# Substitutions in a minibinder for a STAS domain protein

The target is a STAS domain-containing protein from Beijerinckiaceae.

Target sequence: MGETQGNTAPSNRAQEPRRARIVELPAALDLKAAAPLVAELLACRGDELLVDASRVERLGGQCLQALMSAAMTWKADELPLAIVDASQDFIDGLRRFGVALEDLTDRDFTK

Starting binder sequence: SDDDLAAFFYHYVLTDPEKRAAFEEAESPEEREEVIADAFVRYLAKKRGPEGFPRSLEGTLEAIESFLAFLRRLL

Backbone model:
């Protein structure tokens, strides 16, 4: 009885069948954030990924590299990655490096 | 990579005094590091386009760590 794992409330909320992961980007995507960002993205590998860019106030080049290589990694894995709710500051940051939001996001996934 | 960092260093030091001036005018160590980091990525993007970036997250982590080690030796 106590060994029954059938209780769905606490353990099942994070394990829906879709397996979409959400990464919330910090306001400052600067040099200090770059390695932690890569580590967080790697921890999500193998799952569909939504990257929430709504809080971003500044985008540095090293964090951009992480997002670019993540997009390439998910594409190679044939899993969708999408940037969602991108702030204007995030979009402006991409523009400074000549990158369009469409270069980072799977169009089908964002529908 | 070490080759990309060496080419960037020659470009940053030898050919663009405005980037050196921006580096010297930075008000904090963190701002100084960000000036160099942004210049490096722009250099790679201009020279190589999207193919100048690592194609994997593991490669990007190595590039970041190599870049941080470069900054520590430079600064």
């Amino acid at each position: 009885m106590g060994e029954t794992q059938g209780n769905t409330a606490p353990s099942n909320r994070a394990q829906e069948p879709r397996r979409a992961r959400i990464v919330e980007l910090p306001a400052a995507l600067d040099l200090k954030a770059a390695a932690p960002l890569v580590a967080e993205l790697l921890a999500c590998r193998g799952d569909e990924l939504l990257v929430d860019a709504s809080r971003v106030e500044r985008l540095g080049g090293q964090c951009l590299q992480a997002l670019m290589s993540a997009a390439m990694t998910w594409k190679a894995d044939e899993l969708p990655l999408a940037i969602v709710d991108a702030s204007q500051d995030f979009i402006d940051g991409l523009r400074r490096f000549g990158v369009a939001l469409e270069d980072l996001t799977d169009r089908d996934f964002t529908k | 990579s070490d080759d990309d960092l060496a080419a960037f260093f020659y470009h940053y030091v030898l050919t663009d005094p405005e980037k050196r001036a921006a580096f010297e005018e930075a008000e904090s160590p963190e701002e100084r590091e960000e000036v160099i980091a942004d210049a490096f990525v722009r250099y790679l993007a201009k020279k190589r386009g999207p193919e100048g970036f690592p194609r994997s997250l593991e490669g990007t982590l190595e590039a970041i760590e190599s870049f941080l080690a470069f900054l520590r030796r430079l600064l």

Nothing here was measured: every structure and every change in binding is a model's prediction.

1. What does E65D do in helix 4 of the binder? Computed binding stays about level. Neither the glutamate nor the shorter aspartate keeps a steady contact with the target, which probably makes their length unimportant. The starting design remains the baseline, the best design so far, from which each mutant is made.

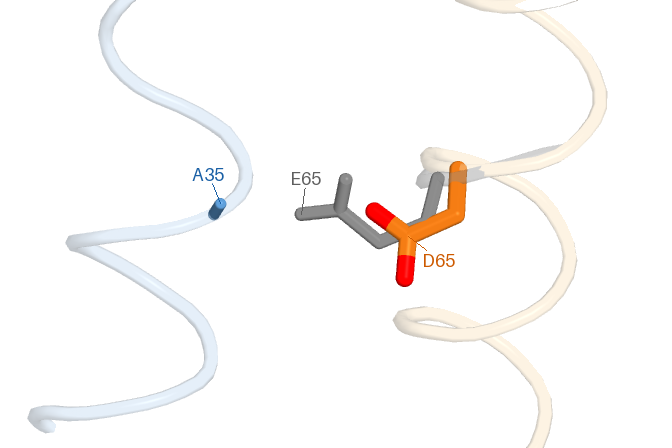
E65D is shown near target A35, with the old side chain in gray, the new one in orange and the target in blue. Each close-up shows one of several predicted models, with close polar atoms joined by dashes; the discussion ignores those that don't recur across predictions.

2. How does R42A/L61E fare, with substitutions in helices 3 and 4? There is little change in computed binding, and the baseline stays. Alanine removes a positive charge near target R96 but gives up most of the packing against target F97. Binder position 61 trades target A35 for V38, and binder E30 gains a salt bridge to target K32. These shifts may cancel, or each may matter little.

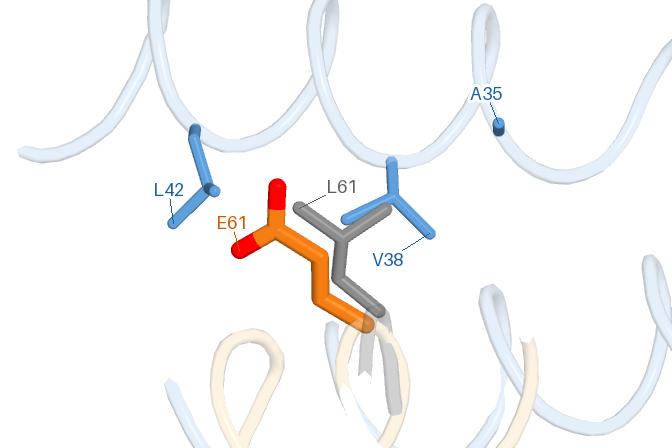
L61E is shown with target A35, V38 and L42.

3. What follows from E34S/L57Y, in the same two helices? Computed binding goes down sharply, and the pair is dropped. In the baseline, binder E34 hydrogen-bonds to the backbone of target L31, while binder L57 nestles among target V38, L41, L42 and A70. Tyrosine may be too bulky for that hydrophobic pocket, but the mutant cannot be placed reliably on the target, and neither substitution can be blamed alone.

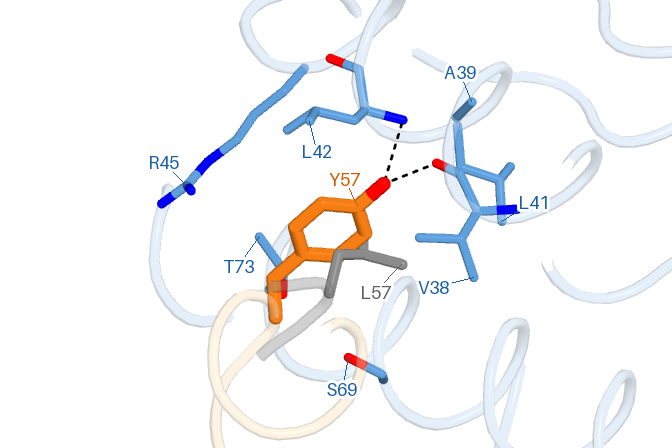
L57Y is shown with target residues including V38, L41, L42 and S69.

4. Does F40N, in helix 3, make a difference? Hardly: computed binding holds steady, as does the baseline. The phenylalanine only grazes target Q62, and asparagine finds no lasting partner, so the ring seems to add little to the interface. Elsewhere, binder D38 gains contact with target F97 while binder F67 leaves target L31.

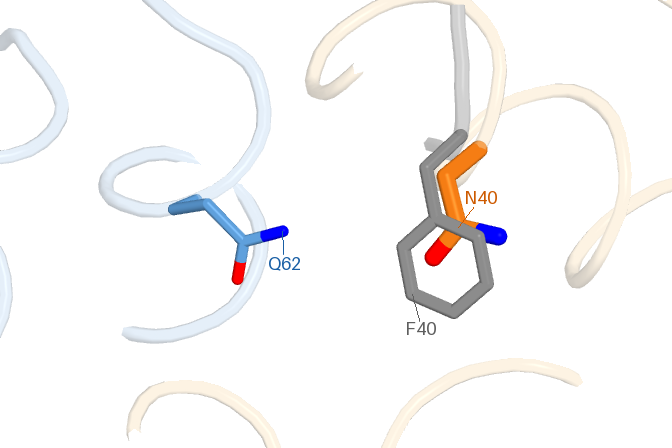
F40N is shown with target Q62.

5. What happens with T60H, in helix 4? Computed binding goes down, so threonine stays. Binder T60 lies against target Q65 and A66 and hydrogen-bonds to S69, whereas histidine merely brushes target S69 and T73. Binder L57 and L61 also lose their contacts with target V38 and A35, respectively. The larger ring probably keeps the helix from seating closely.

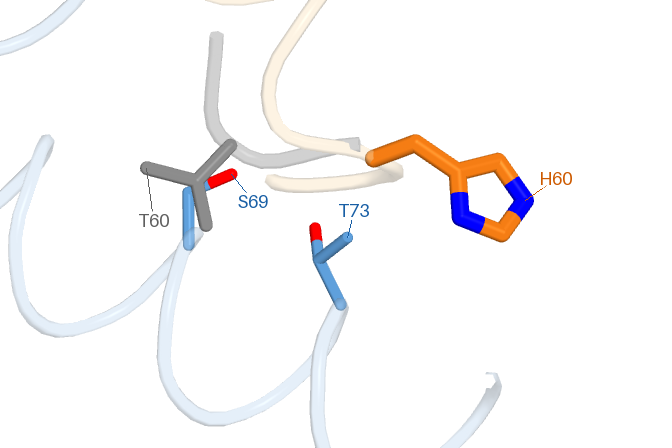
T60H is shown with target S69 and T73, the old binder superimposed on the new pose.

6. What is the effect of E34A, in helix 3? Computed binding is about the same, and the baseline is kept. Alanine loses the contacts with target D30 and L31, including the backbone hydrogen bond, but also removes a negative charge beside D30. That relief, or the new contact between binder I64 and target Q62, may compensate. This tolerance points toward L57Y as the likelier problem in mutant 3.

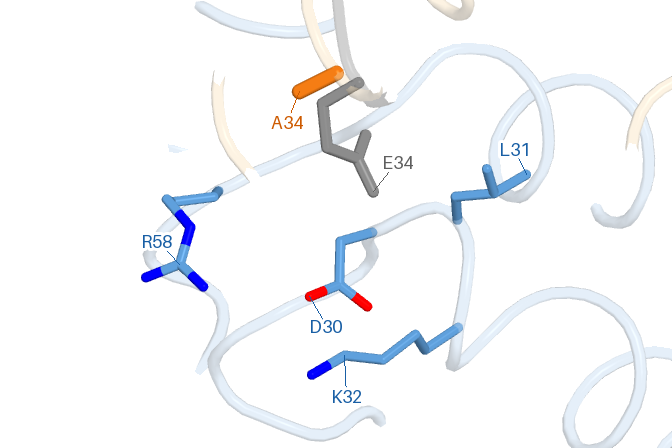
E34A is shown with target D30, L31, K32 and R58.

7. How does the binder respond to L44Y/S56E, in helix 3 and the following loop? Computed binding drops steeply, and neither substitution is kept. Binder L44 has no steady target contact in the baseline, and S56 only skims target S69 and T73. Those slight contacts do not explain the loss, and the mutant's modelled position is too uncertain to interpret.

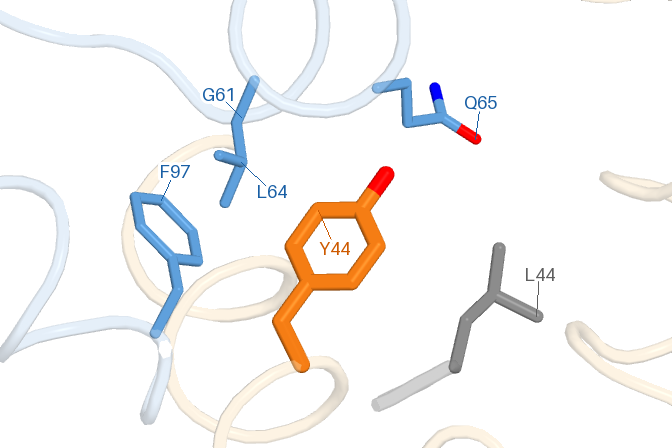
L44Y is shown with target G61, L64, Q65 and F97, the mutant superimposed on the earlier design's pose.

8. What comes of A45L, in helix 3? Computed binding goes up, and this mutant becomes the baseline. Alanine scarcely reaches target F97, while leucine rests against the ring, plausibly burying more hydrophobic surface. Binder D38 also meets F97, and binder P54 gains contact with target Q65 and a backbone hydrogen bond to target S69. Binder R55 loses its packing against target M72.

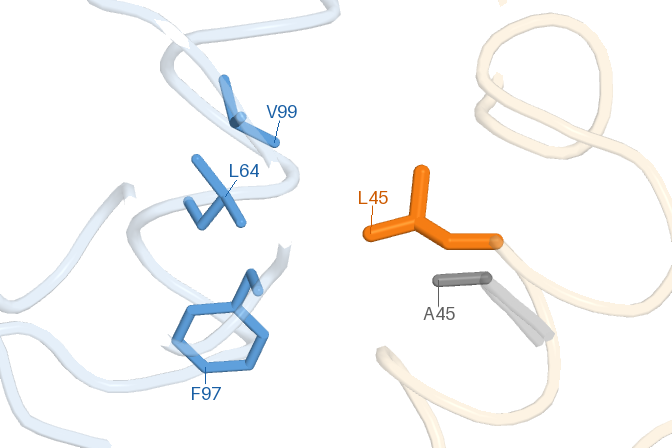
A45L is shown with target L64, F97 and V99.

9. And V41L, one helical turn away? Computed binding falls a long way, so the baseline keeps valine. Leucine retains valine's contacts with target G61 and F97 and adds target L64, so lost contacts are not the explanation. Glycine lets a partner come close to the target backbone, and a longer side chain may crowd that approach.

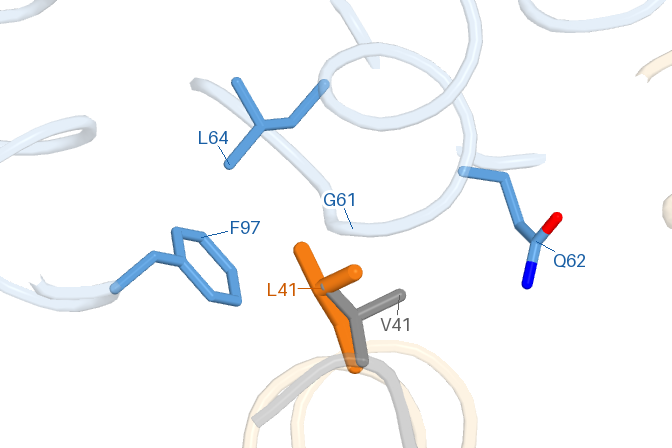
V41L is shown with target G61, Q62, L64 and F97.

10. Where does F40L/V41A, also in helix 3, take the design? Computed binding rises, and both substitutions join A45L in the baseline. Binder A41 still sits against target G61 and F97, and binder L40, like the phenylalanine before it, only grazes target Q62. An easier fit for the small alanine would agree with mutant 9, though the credit cannot be divided between the two substitutions.

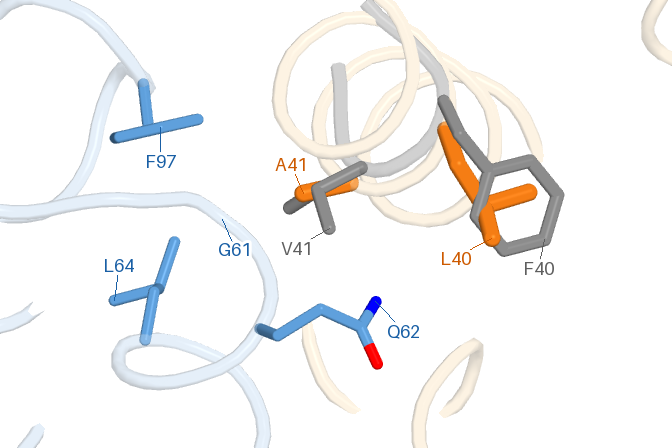
F40L/V41A is shown with target G61, Q62, L64 and F97.

11. What does the charge reversal R42E do? It sends computed binding up and is carried into the baseline. Binder R42 leans on target F97 and hydrogen-bonds to the backbone of target R96, but it also puts two positive charges close together. Glutamate gives up that bond and most of the packing, while binder D38 gains a salt bridge to R96. A better charge match is the likely benefit. Simply removing the charge, alongside L61E in mutant 2, brings no gain, so the acid itself may matter.

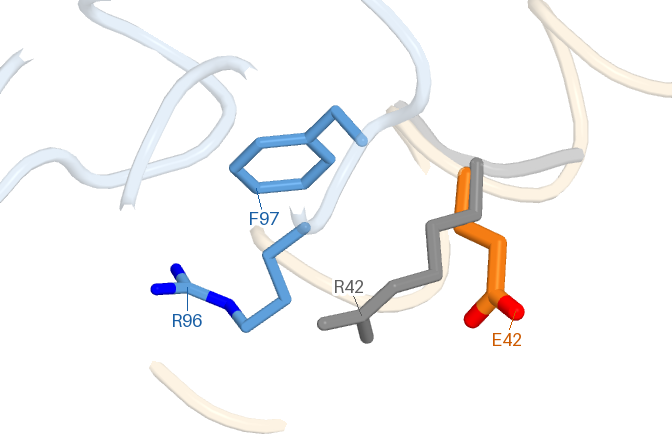
R42E is shown with target R96 and F97.

12. Does A6P, in helix 1, alter the picture? Computed binding barely moves, and the baseline stands. Proline can disturb a helix, but neither residue here makes steady contact with the target. The salt bridge from binder D38 to target R96 disappears, which suggests that this bridge alone does not account for the gain from R42E.

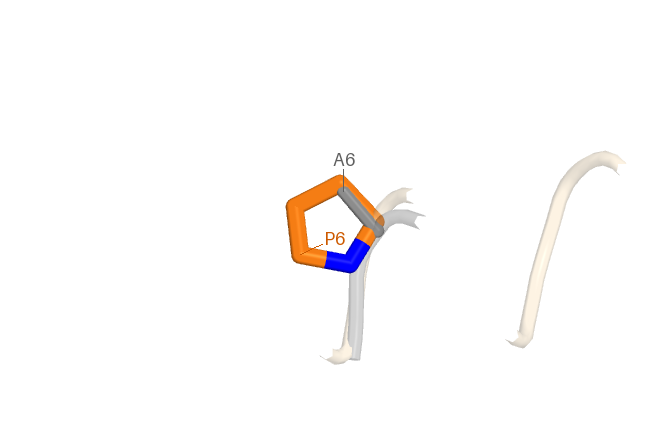
A6P is shown with no target residue near enough to draw.

13. How does E42L compare with the baseline? Computed binding goes down, and glutamate is retained. Leucine makes fuller contact with target F97 than glutamate does, but it removes a negative charge from the neighborhood of target R96. At this position, charge appears to be worth more than hydrophobic packing.

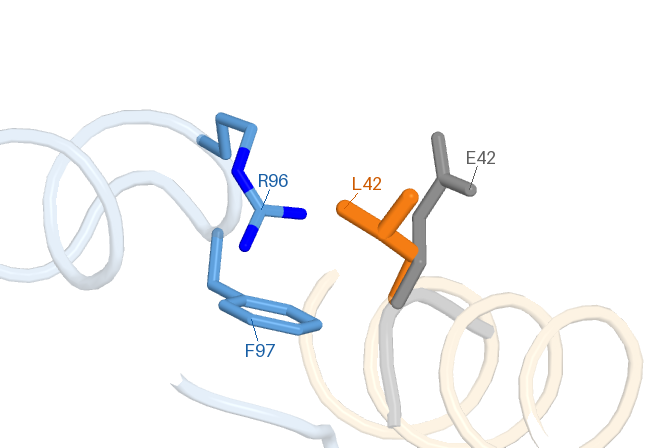
E42L is shown with target R96 and F97.

14. What about I64W, in helix 4? The result is a large fall in computed binding, so isoleucine stays. Binder I64 rests on target A34, whereas tryptophan reaches target L31 and Q62 instead. Binder F67 loses both of those partners, and binder E33 loses L31. The big ring seems to displace its neighbors, at a cost that a new contact between binder L61 and target V38 does not repay.

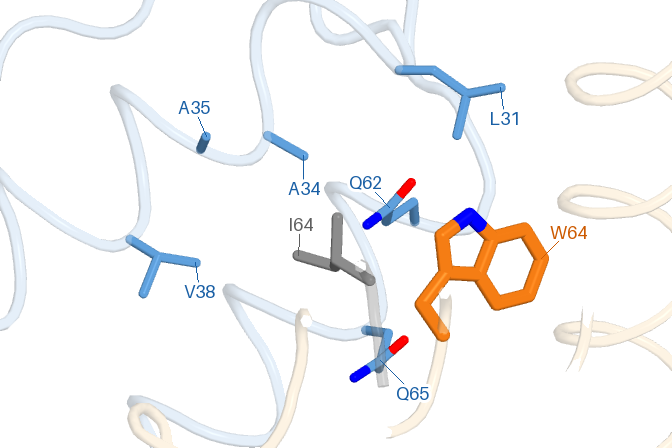
I64W is shown with target residues including L31, A34 and Q62.

15. What results from A41Y/R55S, in helix 3 and the following loop? Computed binding declines, and the pair is set aside. Tyrosine keeps alanine's contacts with target G61 and F97 and hydrogen-bonds to target Q65, while serine settles against target M72, which the arginine only brushes. However, binder P50 and F53 lose target M68, and binder P54 swaps its packing on Q65 for a backbone hydrogen bond. Bulk at position 41 may unseat the loop, though R55S could also be responsible.

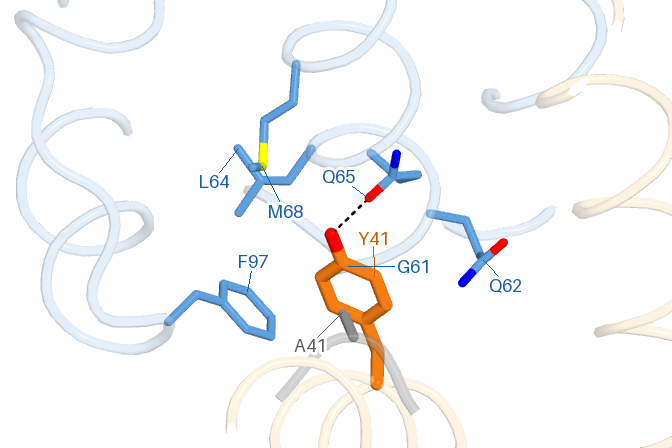
A41Y is shown with target residues including G61, Q65, M68 and F97.

16. What does L61E do on its own? It leaves computed binding roughly unchanged and is not adopted. As in mutant 2, the side chain moves from target A35 to V38, and here the backbone of binder L57 gains a hydrogen bond to target T73. Glutamate's carbon stem may supply enough packing to stand in for leucine.

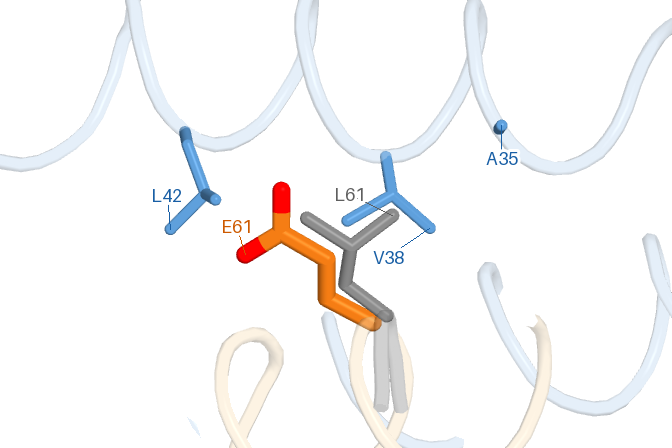
L61E is shown with target A35, V38 and L42.

17. Is there any effect from E27G, in a binder loop? Computed binding is much as before, and the baseline stays. Neither residue holds a contact with the target, which probably explains why the side chain can go.

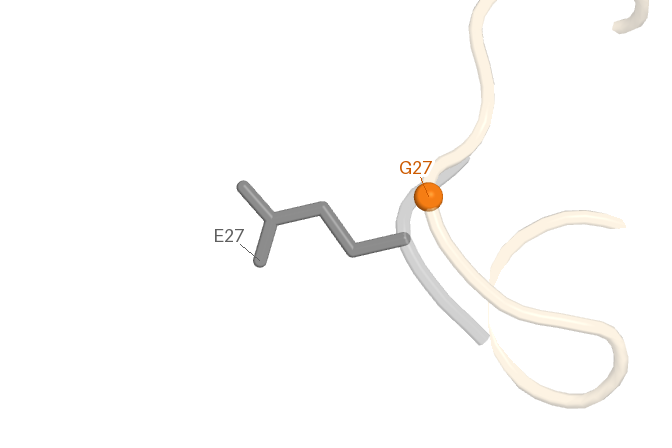
E27G is shown with no target residue near enough to draw.

18. How does E33Y/A37V, in helix 3, turn out? Computed binding goes far down, and the pair is discarded. Tyrosine touches target L31 as the glutamate does. Valine presses against target L31, G61 and Q62, where alanine only skims the latter two. New contacts appear elsewhere, including binder L45 with target M68, but binder F67 loses target L31 and Q62, as in mutant 14. Crowding of this patch is a plausible cause, and either substitution could contribute.

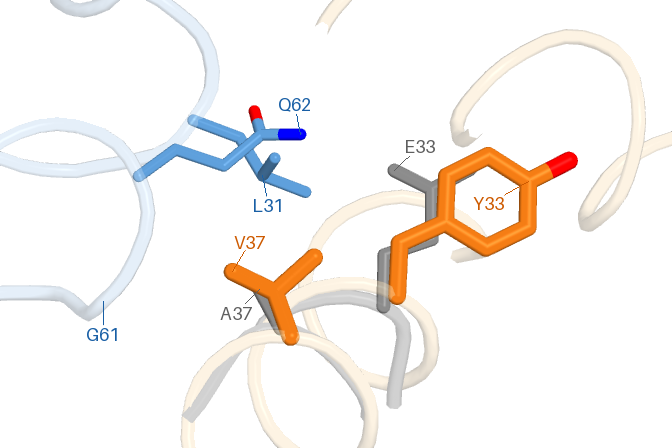
E33Y/A37V is shown with target L31, G61 and Q62.

The best design overall is mutant 11, which carries F40L/V41A/R42E/A45L. Its computed binding is far above that of the start, and its interface is predicted with confidence.

Final binder sequence: SDDDLAAFFYHYVLTDPEKRAAFEEAESPEEREEVIADALAEYLLKKRGPEGFPRSLEGTLEAIESFLAFLRRLL

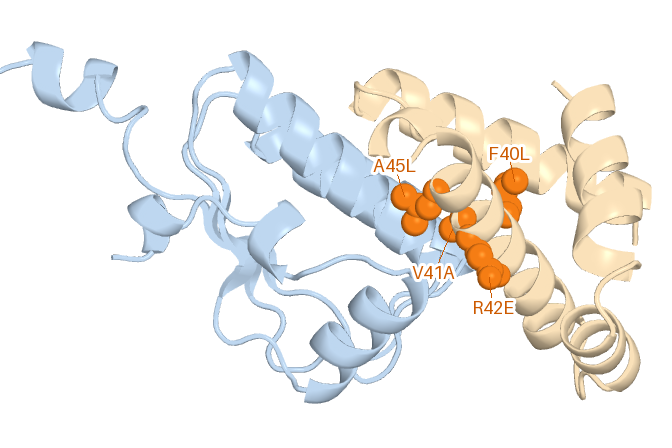
The final complex has the target in pale blue and the binder in pale orange, with side chains that differ from the start as orange spheres.

The predictions favor a binder that fits closely along helices 3 and 4 and the loop between them. In helix 3, they favor a small residue at position 41 against target G61, a leucine at 45 to reach target F97, and an acid at 42 near target R96. Binder D38 adds a hydrogen bond to the backbone of target G61.

In helix 4, the favored design keeps L57 in the hydrophobic pocket of target V38, L41, L42 and A70, a compact T60 hydrogen-bonded to target S69, and I64 against target A34. Binder F67 and L68 cover target L31, binder E58 pairs with target R45, and the binder's loop residues P50, F53 and P54 lie over target Q65 and M68, although none of these six is tested by substitution.

The changes tried at binder positions 6, 27, 61 and 65, along with E34A and F40N, matter little to predicted binding. The main thing to avoid is extra bulk where the fit is already close: at binder positions 41, 60 and 64, probably at 57, and in the pair 33 and 37. L44Y/S56E is also disfavored, for reasons that remain unclear.